# Antibody Fv variants against a bacterial putative zinc protease

The target was a bacterial putative ATP-dependent zinc protease domain-containing protein, possibly a single domain of it.

Target sequence: MPTNPNPPIVIGWLEKVAFPVWGIKRIVAKIDTGAKTSSIHAENIVEREDGQIEFDVVTSQSERKKDDKLVHIVTPYIRKTSVRSSSGRAQNRYVVKTVMTLGGVEKEIEITLSSRKKMLRRVLIGRTTLSGSFIVDVSQKHIA

Starting Fv, numbered sequentially along each chain: VH: EVKLQESGPSLVKPSQTLSLTCSVTGDSITRDLWSWIRQFPGNRLEYMGFVDYDGKTYYNPSLKSRISITRDTSKNQYYLDLNSVTTEDTAVYYCANNLLEYWGQGTTVTVSS VL: DIELTQSPATLSVTPGNSVSISCRASQSLTHPNGVKLLFWYQQKSHESPRLLIKYASILESGIPSRFSGSGSGTDFTLSINSVETEDLAVYFCQQAYDAPWTFGGGTKLEIK

Here is the predicted structure of the unmutated complex.
């Protein structure tokens, strides 16, 4: 956490973030106070026997598909939840830790790996990441 | 449309605790940051503190030993407690959201023997 | 604490004329990301404050276009072009740059 006496910084509902431990310098994130937890679109998710998980993050910010770049990540997960879909198939949801930089604030966060078919933005930042560090103005974007 | 309404006693005796409630309608209080501000006789405004998206608080250092802000998400309310009040705490008390965009109507609290 | 000094304390104006209200901060209100963390409020008698201007210059939705804000660093201005009788109020600046957030002392606008 940044130091508590410092006031949270003001950000908009759409911001560029970095994940420096993962080598991601800028990716567009939706800032969503309606969501409790943060999530990121991940592809090619593979659980290893050693308690680590492998996955790819797509870092393109635009609709231009030729600019898509995959960043391959291997990291321990901190939680795994099995959920049963309406089809009856069990699916795992993994939570990992990383470091996020937003508006000059560097913060260790928990983030859930999810599929992009359901997300307009590849990264969604929820309340547990925002609390203590950020003030969200939903009428502004790209102010951080 | 988000609406805020302060409630609580209008008269509090010195050394007692001032306790106020802000009732919020039109959105869930978990989705925003919620503030208390007061206005003294003579119009001076003082920011008192907030409770944020996950229940963490910030308090003005001038009030830190005396102030507590809490919330009850099931009632969609948040609260101000100000301990050990004196006549200098006489003011109009406002609740407000993030960046003070929406304000309640205010409630006047007089601290007097 | 960041001190905000408003001037003048009182203004009198004839409807149709323009006024400017000054807010001076004891330090720069520009965040490293470039955002100017200065806000303006209007408070009419027996009412709560109403947000007019965000981030020094951005007009809040629903506020008449005769209101505008400008400034940078430590010096900020609220301007009201073609003042109307309904603009009778006290005007406050407020900073959200550093804790605790603070307000200016207010400027009372009177209508002649």
């Amino acid at each position: 956490m940044p130091t508590n006496p410092n006031p949270p910084i003001v950000i908009g509902w759409l911001e560029k973030v970095a994940f420096p431990v993962w080598g991601i310098k800028r990716i567009v994130a939706k800032i969503d106070t309606g969501a409790k937890t943060s999530s990121i679109h991940a592809e090619n998710i593979v659980e290893r026997e050693d308690g680590q998980i492998e996955f790819d993050v797509v870092t393109s910010q635009s609709e231009r598909k030729k600019d898509d770049k995959l960043v391959h990540i291997v990291t321990p997960y901190i939680r795994k939840t099995s959920v049963r879909s309406s089809s009856g198939r069990a699916q795992n949801r993994y939570v990992v830790k990383t470091v996020m930089t937003l508006g000059g604030v560097e913060k260790e966060i928990e983030i859930t790996l999810s599929s992009r078919k359901k997300m307009l933005r590849r990264v969604l930042i929820g309340r547990t990441t925002l609390s203590g560090s950020f003030i969200v103005d939903v009428s502004q974007k790209h102010i951080a | 449309e988000v609406k805020l309404q302060e409630s609580g006693p209008s008269l509090v005796k010195p050394s007692q605790t001032l306790s106020l409630t802000c009732s919020v309608t039109g959105d869930s209080i978990t989705r925003d940051l919620w503030s208390w501000i007061r206005q003294f006789p003579g119009n001076r405004l003082e920011y008192m503190g907030f409770v944020d998206y996950d229940g963490k608080t910030y308090y003005n250092p001038s009030l830190k030993s005396r102030i507590s802000i809490t919330r009850d998400t099931s009632k969609n309310q948040y609260y101000l407690d100000l301990n050990s009040v004196t006549t200098e705490d006489t003011a109009v008390y406002y609740c407000a959201n993030n960046l003070l965009e929406y304000w309640g109507q205010g409630t006047t609290v007089t601290v007097s023997s | 604490d960041i001190e905000l000094t408003q001037s003048p304390a009182t203004l009198s104006v004839t409807p149709g004329n323009s006024v400017s209200i000054s807010c001076r901060a004891s330090q720069s209100l520009t965040h490293p990301n470039g955002v100017k963390l200065l806000f303006w409020y209007q408070q009419k008698s027996h009412e709560s404050p109403r947000l007019l201007i965000k981030y020094a210059s951005i007009l809040e939705s629903g506020i008449p276009s005769r209101f505008s804000g400008s400034g940078s660093g430590t010096d900020f201005t609220l301007s009201i072009n073609s003042v109307e009788t309904e603009d009778l109020a006290v005007y406050f600046c407020q900073q959200a740059y550093d804790a605790p957030w603070t307000f200016g002392g207010g400027t009372k606008l009177e209508i002649k």

All structures and binding outcomes here are computer predictions, not measurements.

## Heavy p.Asn98Arg

Predicted binding after heavy p.Asn98Arg was sharply reduced. In the template, the starting Fv, this CDR-H3 asparagine hydrogen-bonded to the backbone of target Val136. The variant could not be docked reliably, perhaps because arginine was too long for a site so close to the target strand.

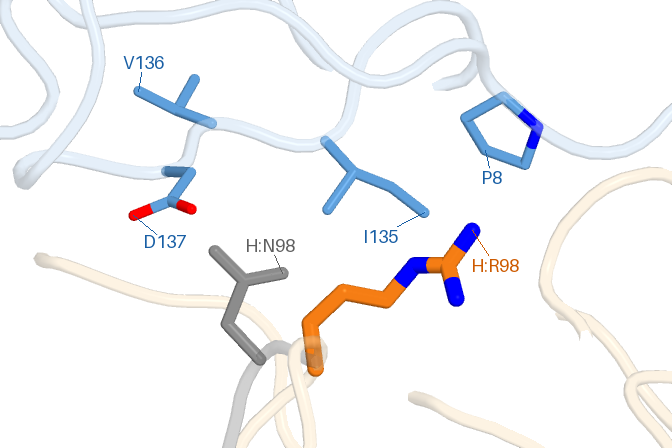
Heavy p.Asn98Arg overlaid on the template's pose near target Ile135, Val136 and Asp137, with the old side chain gray, the new one orange and target residues blue. Throughout, dashed lines are the polar contacts of just the one model drawn; the text goes by what most predictions agree on, which may be fewer bonds.

## Heavy p.Tyr53Trp / light p.Val35Ile / light p.Ala99Lys

This variant greatly weakened predicted binding. Heavy Tyr53 in CDR-H2 had rested against target Thr33, Arg127, Leu130 and Val136 and hydrogen-bonded to the Val136 backbone. Light Val35 had contacted target Ile143, and light Ala99 target Pro7. All three side chains grew, but without a dependable model none could be singled out.

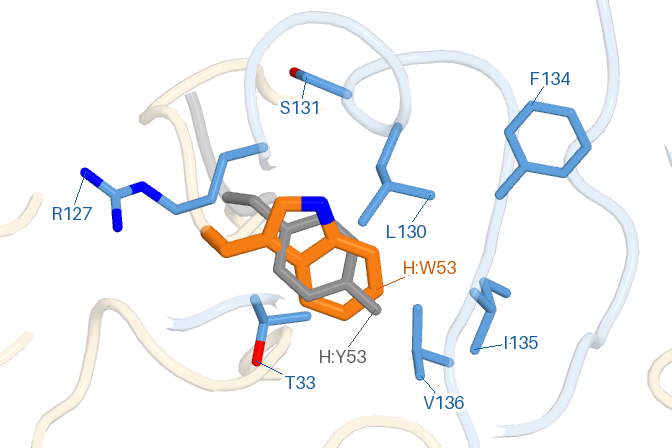
Heavy p.Tyr53Trp with target Thr33, Arg127, Leu130 and Val136.

## Light p.Ile58Glu

For light p.Ile58Glu, the predicted affinity improved. The CDR-L2 isoleucine had only grazed target Gln140, whereas glutamate hydrogen-bonded to it, a carboxylate being a natural partner for an amide. Heavy Tyr58 also settled against target Pro5. This variant became the template.

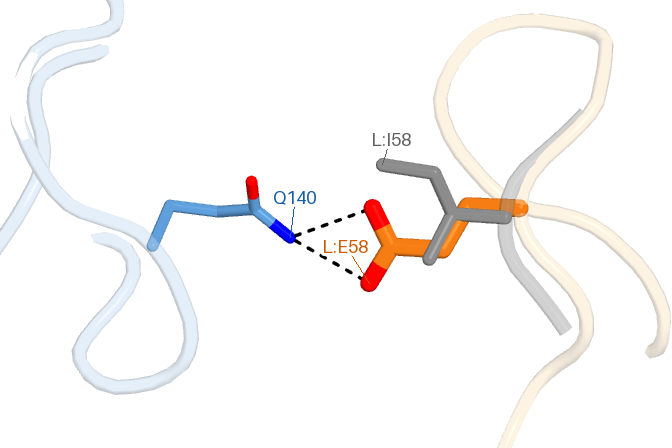
Light p.Ile58Glu with target Gln140.

## Heavy p.Asp32Gly / heavy p.Asn98Pro / light p.Asp98Ser

This combination was a downgrade to modelled binding. Neither aspartate nor its replacement held a steady target contact. Heavy Pro98, with no hydrogen-bond donor, gave up the bond to target Val136 and only brushed Ile135. That seemed the likeliest cause, although the other substitutions could have altered their loops.

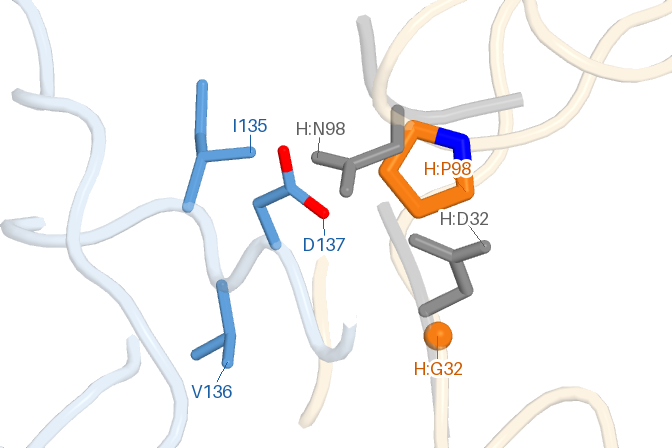
Heavy p.Asn98Pro and p.Asp32Gly with target Ile135, Val136 and Asp137.

## Heavy p.Thr30Trp / heavy p.Tyr58Thr / heavy p.Tyr59Arg

Computed binding after these substitutions was reduced. Heavy Trp30 in CDR-H1 lay against target Gly34 and Arg127, where threonine had made little contact, but neighbouring heavy Arg31 lost Gly34. Heavy Thr58 surrendered the tyrosine's contact with target Pro5, and position 59 stayed marginal. The extra bulk may simply have traded one contact for another.

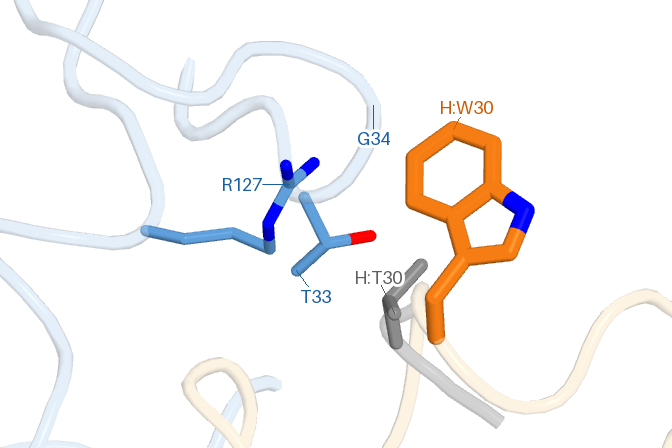
Heavy p.Thr30Trp with target Thr33, Gly34 and Arg127.

## Heavy p.Tyr58Phe / light p.His31Tyr / light p.Ala99Tyr

This variant improved predicted binding and became the template. In CDR-L1, light His31 had scarcely reached the target, while Tyr31 lay against target Val10 and hydrogen-bonded to its backbone. In CDR-L3, light Tyr99 exchanged alanine's contact with target Pro7 for Pro8 and Ile135. Heavy Phe58 lost target Pro5. The light-chain tyrosines plausibly covered more nonpolar surface, but their contributions could not be separated.

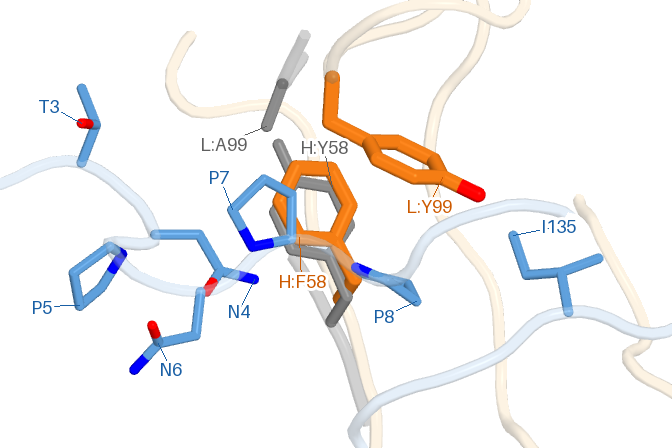
Light p.Ala99Tyr and heavy p.Tyr58Phe with target Thr3 to Pro8 and Ile135.

## Light p.Tyr99Leu

For light p.Tyr99Leu, the modelled affinity rose. Leucine gave up target Ile135 but engaged both Pro7 and Pro8, suggesting that a branched aliphatic group fitted the proline rings better. Heavy Tyr53 picked up Ile135, and light Tyr55 replaced light Tyr31 in packing against target Val10. The leucine was carried forward into the template.

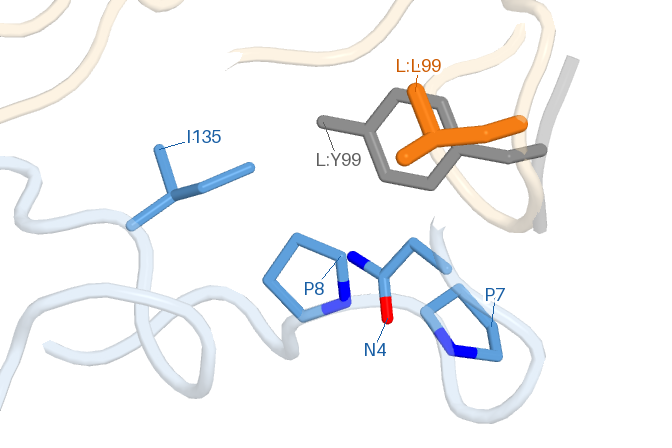
Light p.Tyr99Leu with target Pro7, Pro8 and Ile135.

## Heavy p.Asp54Tyr / heavy p.Phe58Leu / light p.Tyr55Arg

This set was a step down in predicted binding. Two marginal positions gained contacts, heavy Tyr54 with target Lys36 and Thr128, and heavy Leu58 with Pro8. In CDR-L2, light Arg55 formed a salt bridge to target Asp137 and a hydrogen bond to Ser139, but lost the tyrosine's contact with Val10. Heavy Leu99 also left Val10 and Ile135, and heavy Tyr53 left Ile135. The gains apparently did not repay this loss of hydrophobic packing.

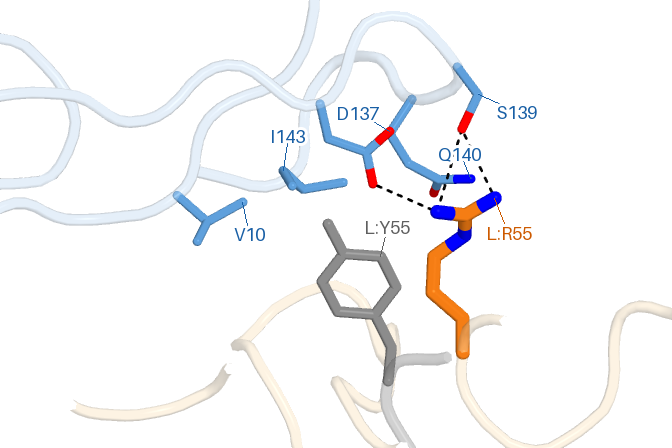
Light p.Tyr55Arg with target Val10, Asp137, Ser139 and Gln140.

## Heavy p.Asn98Gly

Predicted binding after heavy p.Asn98Gly fell steeply, and no trustworthy complex emerged. Glycine removed the amide that bonded to target Val136 and may have loosened CDR-H3. Since arginine had also fared badly, crowding alone was unlikely to explain this position's sensitivity.

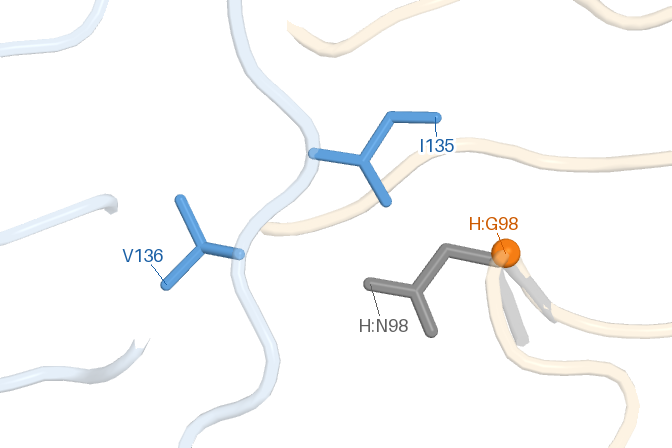
Heavy p.Asn98Gly overlaid on the template's pose near target Ile135 and Val136.

## Heavy p.Tyr53Gly / heavy p.Lys56Trp / light p.Leu99Phe

This variant severely reduced computed binding and left the docking uncertain. Heavy Lys56 had contacted target Ser131, and light Leu99 the target's proline pair. Removing the heavy Tyr53 ring, with its extensive packing and backbone hydrogen bond, was the obvious suspect, though either new aromatic could have contributed.

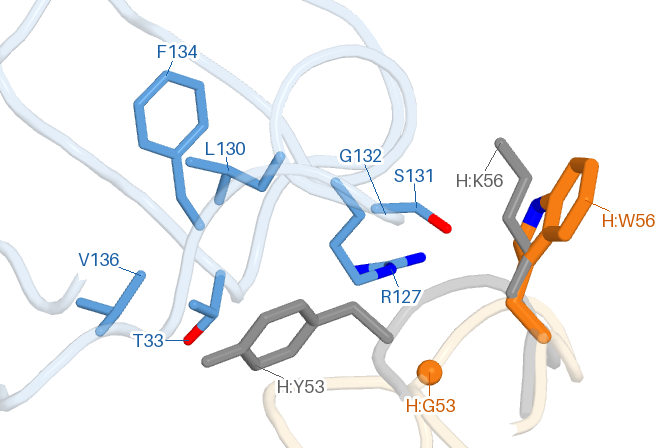
Heavy p.Tyr53Gly and p.Lys56Trp overlaid on the template's pose near target Thr33, Arg127, Leu130, Ser131 and Val136.

## Heavy p.Phe58Tyr / light p.Ala96Gly / light p.Leu99Ala

For this variant, the predicted affinity declined. Light Ala99 made a backbone hydrogen bond to target Asn4 but no longer covered Pro7 and Pro8. Heavy Phe50 and light Trp101 picked up Pro8, while heavy Leu99 lost target Val10. The other substituted positions had little or no target contact before or after, so the missing leucine was a plausible cause.

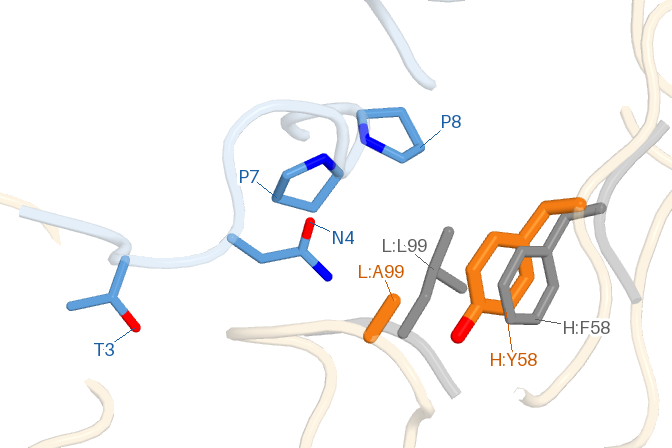
Light p.Leu99Ala and heavy p.Phe58Tyr with target Thr3, Asn4, Pro7 and Pro8.

## Heavy p.Tyr53Trp

On its own, heavy p.Tyr53Trp was a major downgrade to modelled binding. The indole still met target Thr33, Arg127, Ile135 and Val136, but lost Leu130 and the hydrogen bond to the Val136 backbone. The site seemed to require tyrosine's shape and hydroxyl, beyond mere aromatic bulk.

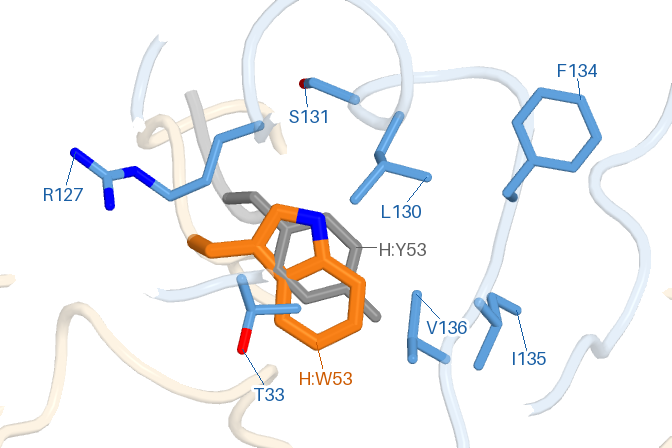
Heavy p.Tyr53Trp with target Thr33, Arg127, Leu130, Ile135 and Val136.

## Heavy p.Phe58Tyr

Predicted binding after heavy p.Phe58Tyr alone was essentially unchanged. Phenylalanine had only skimmed target Thr3, and tyrosine held no lasting contact. This pointed to the light-chain substitutions as the source of both the earlier gain alongside Phe58 and the loss alongside Tyr58. The template kept phenylalanine.

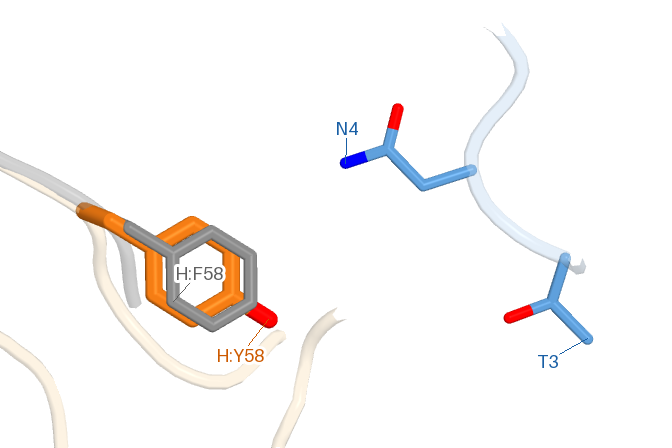
Heavy p.Phe58Tyr with target Thr3 and Asn4.

## Light p.Tyr31Ile

Light p.Tyr31Ile reduced computed binding. The template's tyrosine lay against target Ile9 and hydrogen-bonded to the Val10 backbone; isoleucine did neither and only grazed Ile143. Light Tyr55 also lost target Val10, and heavy Tyr53 lost Ile135. Tyrosine's reach and polar tip probably both mattered.

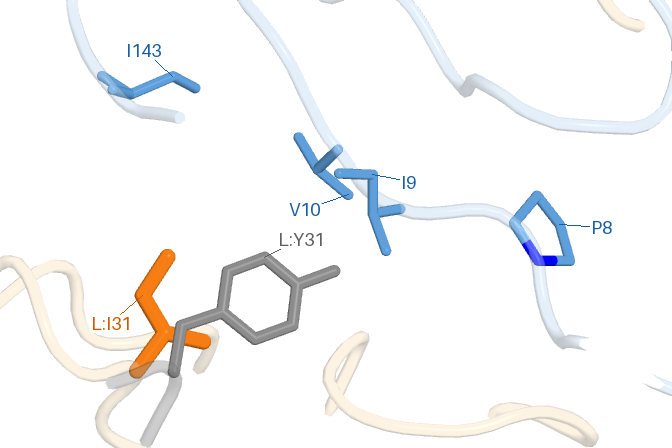
Light p.Tyr31Ile with target Ile9, Val10 and Ile143.

## Heavy p.Leu33Met

For heavy p.Leu33Met, the predicted affinity held steady. Both CDR-H1 side chains rested on target Ile135, although heavy Tyr53 lost that contact in the variant. A hydrophobic group of similar size appeared sufficient, and the template retained leucine.

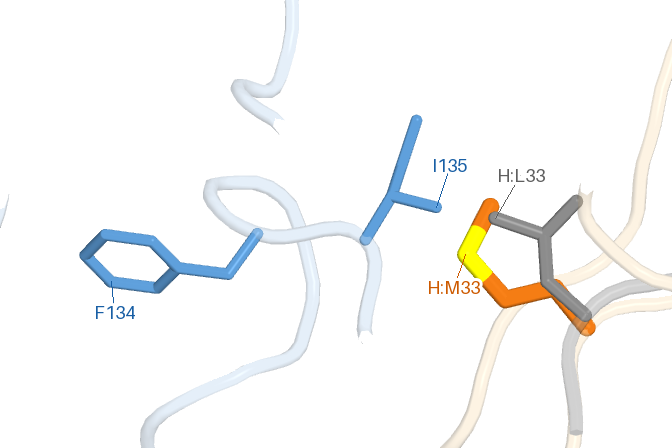
Heavy p.Leu33Met with target Phe134 and Ile135.

## Heavy p.Asn98Arg on the current template

Heavy p.Asn98Arg was again a large downgrade to predicted binding, with no reliable docking. The contacts gained through the light chain apparently could not compensate for replacing the asparagine that bonded to target Val136.

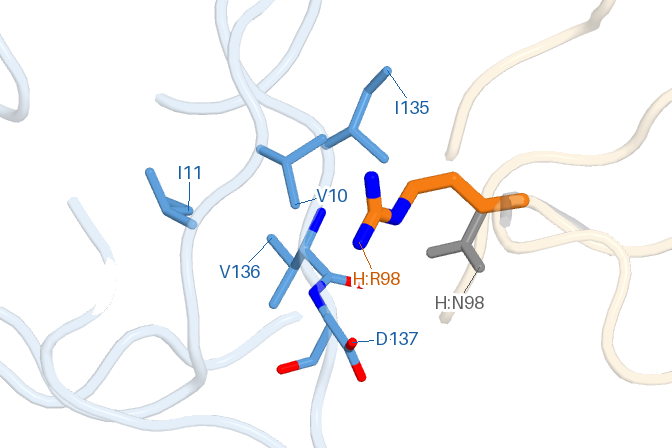
Heavy p.Asn98Arg overlaid on the template's pose near target Val10, Ile135, Val136 and Asp137.

## Heavy p.Asp52Gln / heavy p.Leu99Val / light p.Tyr55Phe

Modelled binding after these substitutions was greatly reduced. Heavy Asp52 had hydrogen-bonded to target Ser131 and the Gly132 backbone, heavy Leu99 had spanned Val10, Ile135 and Asp137, and light Tyr55 had hydrogen-bonded to Asp137. The changes removed a charge, shortened a hydrophobic side chain and deleted a hydroxyl. With no credible complex, their effects could not be apportioned.

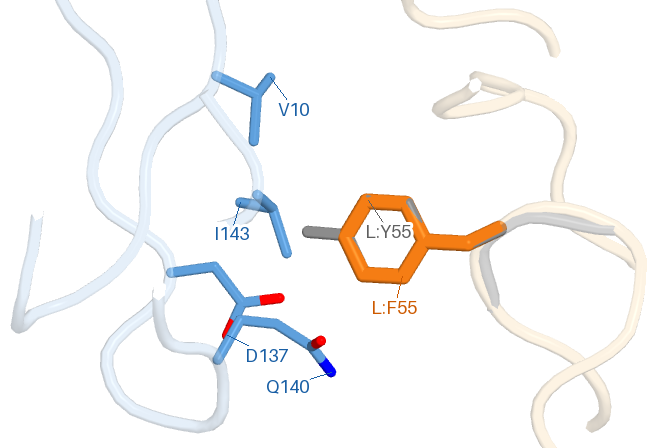
Light p.Tyr55Phe overlaid on the template's pose near target Val10, Asp137, Gln140 and Ile143.

## The final design and the target's preferences

The best design was the template carrying heavy p.Tyr58Phe / light p.His31Tyr / light p.Ile58Glu / light p.Ala99Leu. It was predicted to bind far better than the starting Fv, with a confidently modelled interface.

Final sequence: VH: EVKLQESGPSLVKPSQTLSLTCSVTGDSITRDLWSWIRQFPGNRLEYMGFVDYDGKTFYNPSLKSRISITRDTSKNQYYLDLNSVTTEDTAVYYCANNLLEYWGQGTTVTVSS VL: DIELTQSPATLSVTPGNSVSISCRASQSLTYPNGVKLLFWYQQKSHESPRLLIKYASELESGIPSRFSGSGSGTDFTLSINSVETEDLAVYFCQQAYDLPWTFGGGTKLEIK

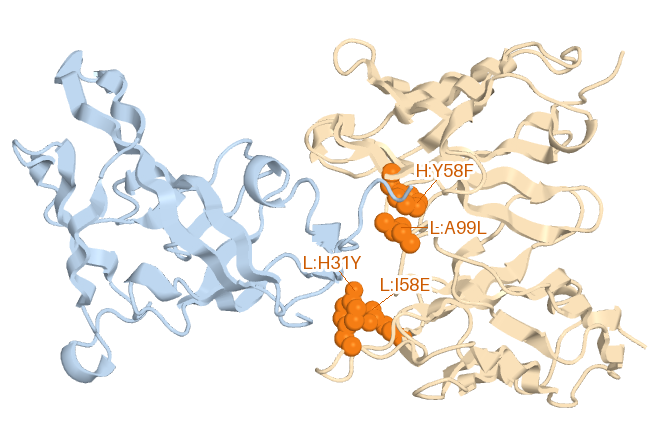
The final complex, with the target pale blue, the binder pale orange and side chains that differ from the start as orange spheres.

The predictions favored keeping heavy Tyr53 and Asn98, both hydrogen-bonded to the backbone of target Val136. Around them they favored hydrophobic cover for target Val10 and Ile135, supplied by heavy Leu33 and Leu99 and light Leu37, Tyr55 and Trp101. Methionine served about equally at heavy 33, and either phenylalanine or tyrosine at peripheral heavy 58.

The preferred additions lay on the light chain: tyrosine at 31 to reach the target's Ile9–Val10 strand, glutamate at 58 to bond with Gln140, and leucine at 99 to cover Pro7 and Pro8. Polar contacts from heavy Asp52 to target Ser131 and Gly132, and from light Lys54 and Tyr55 to Asp137, persisted, though none was tested alone.

The predictions argued against replacing heavy Tyr53 or Asn98 with either larger or smaller residues, against isoleucine at light 31, and, less directly, against gaining peripheral contacts at the expense of packing on target Val10 and Ile135.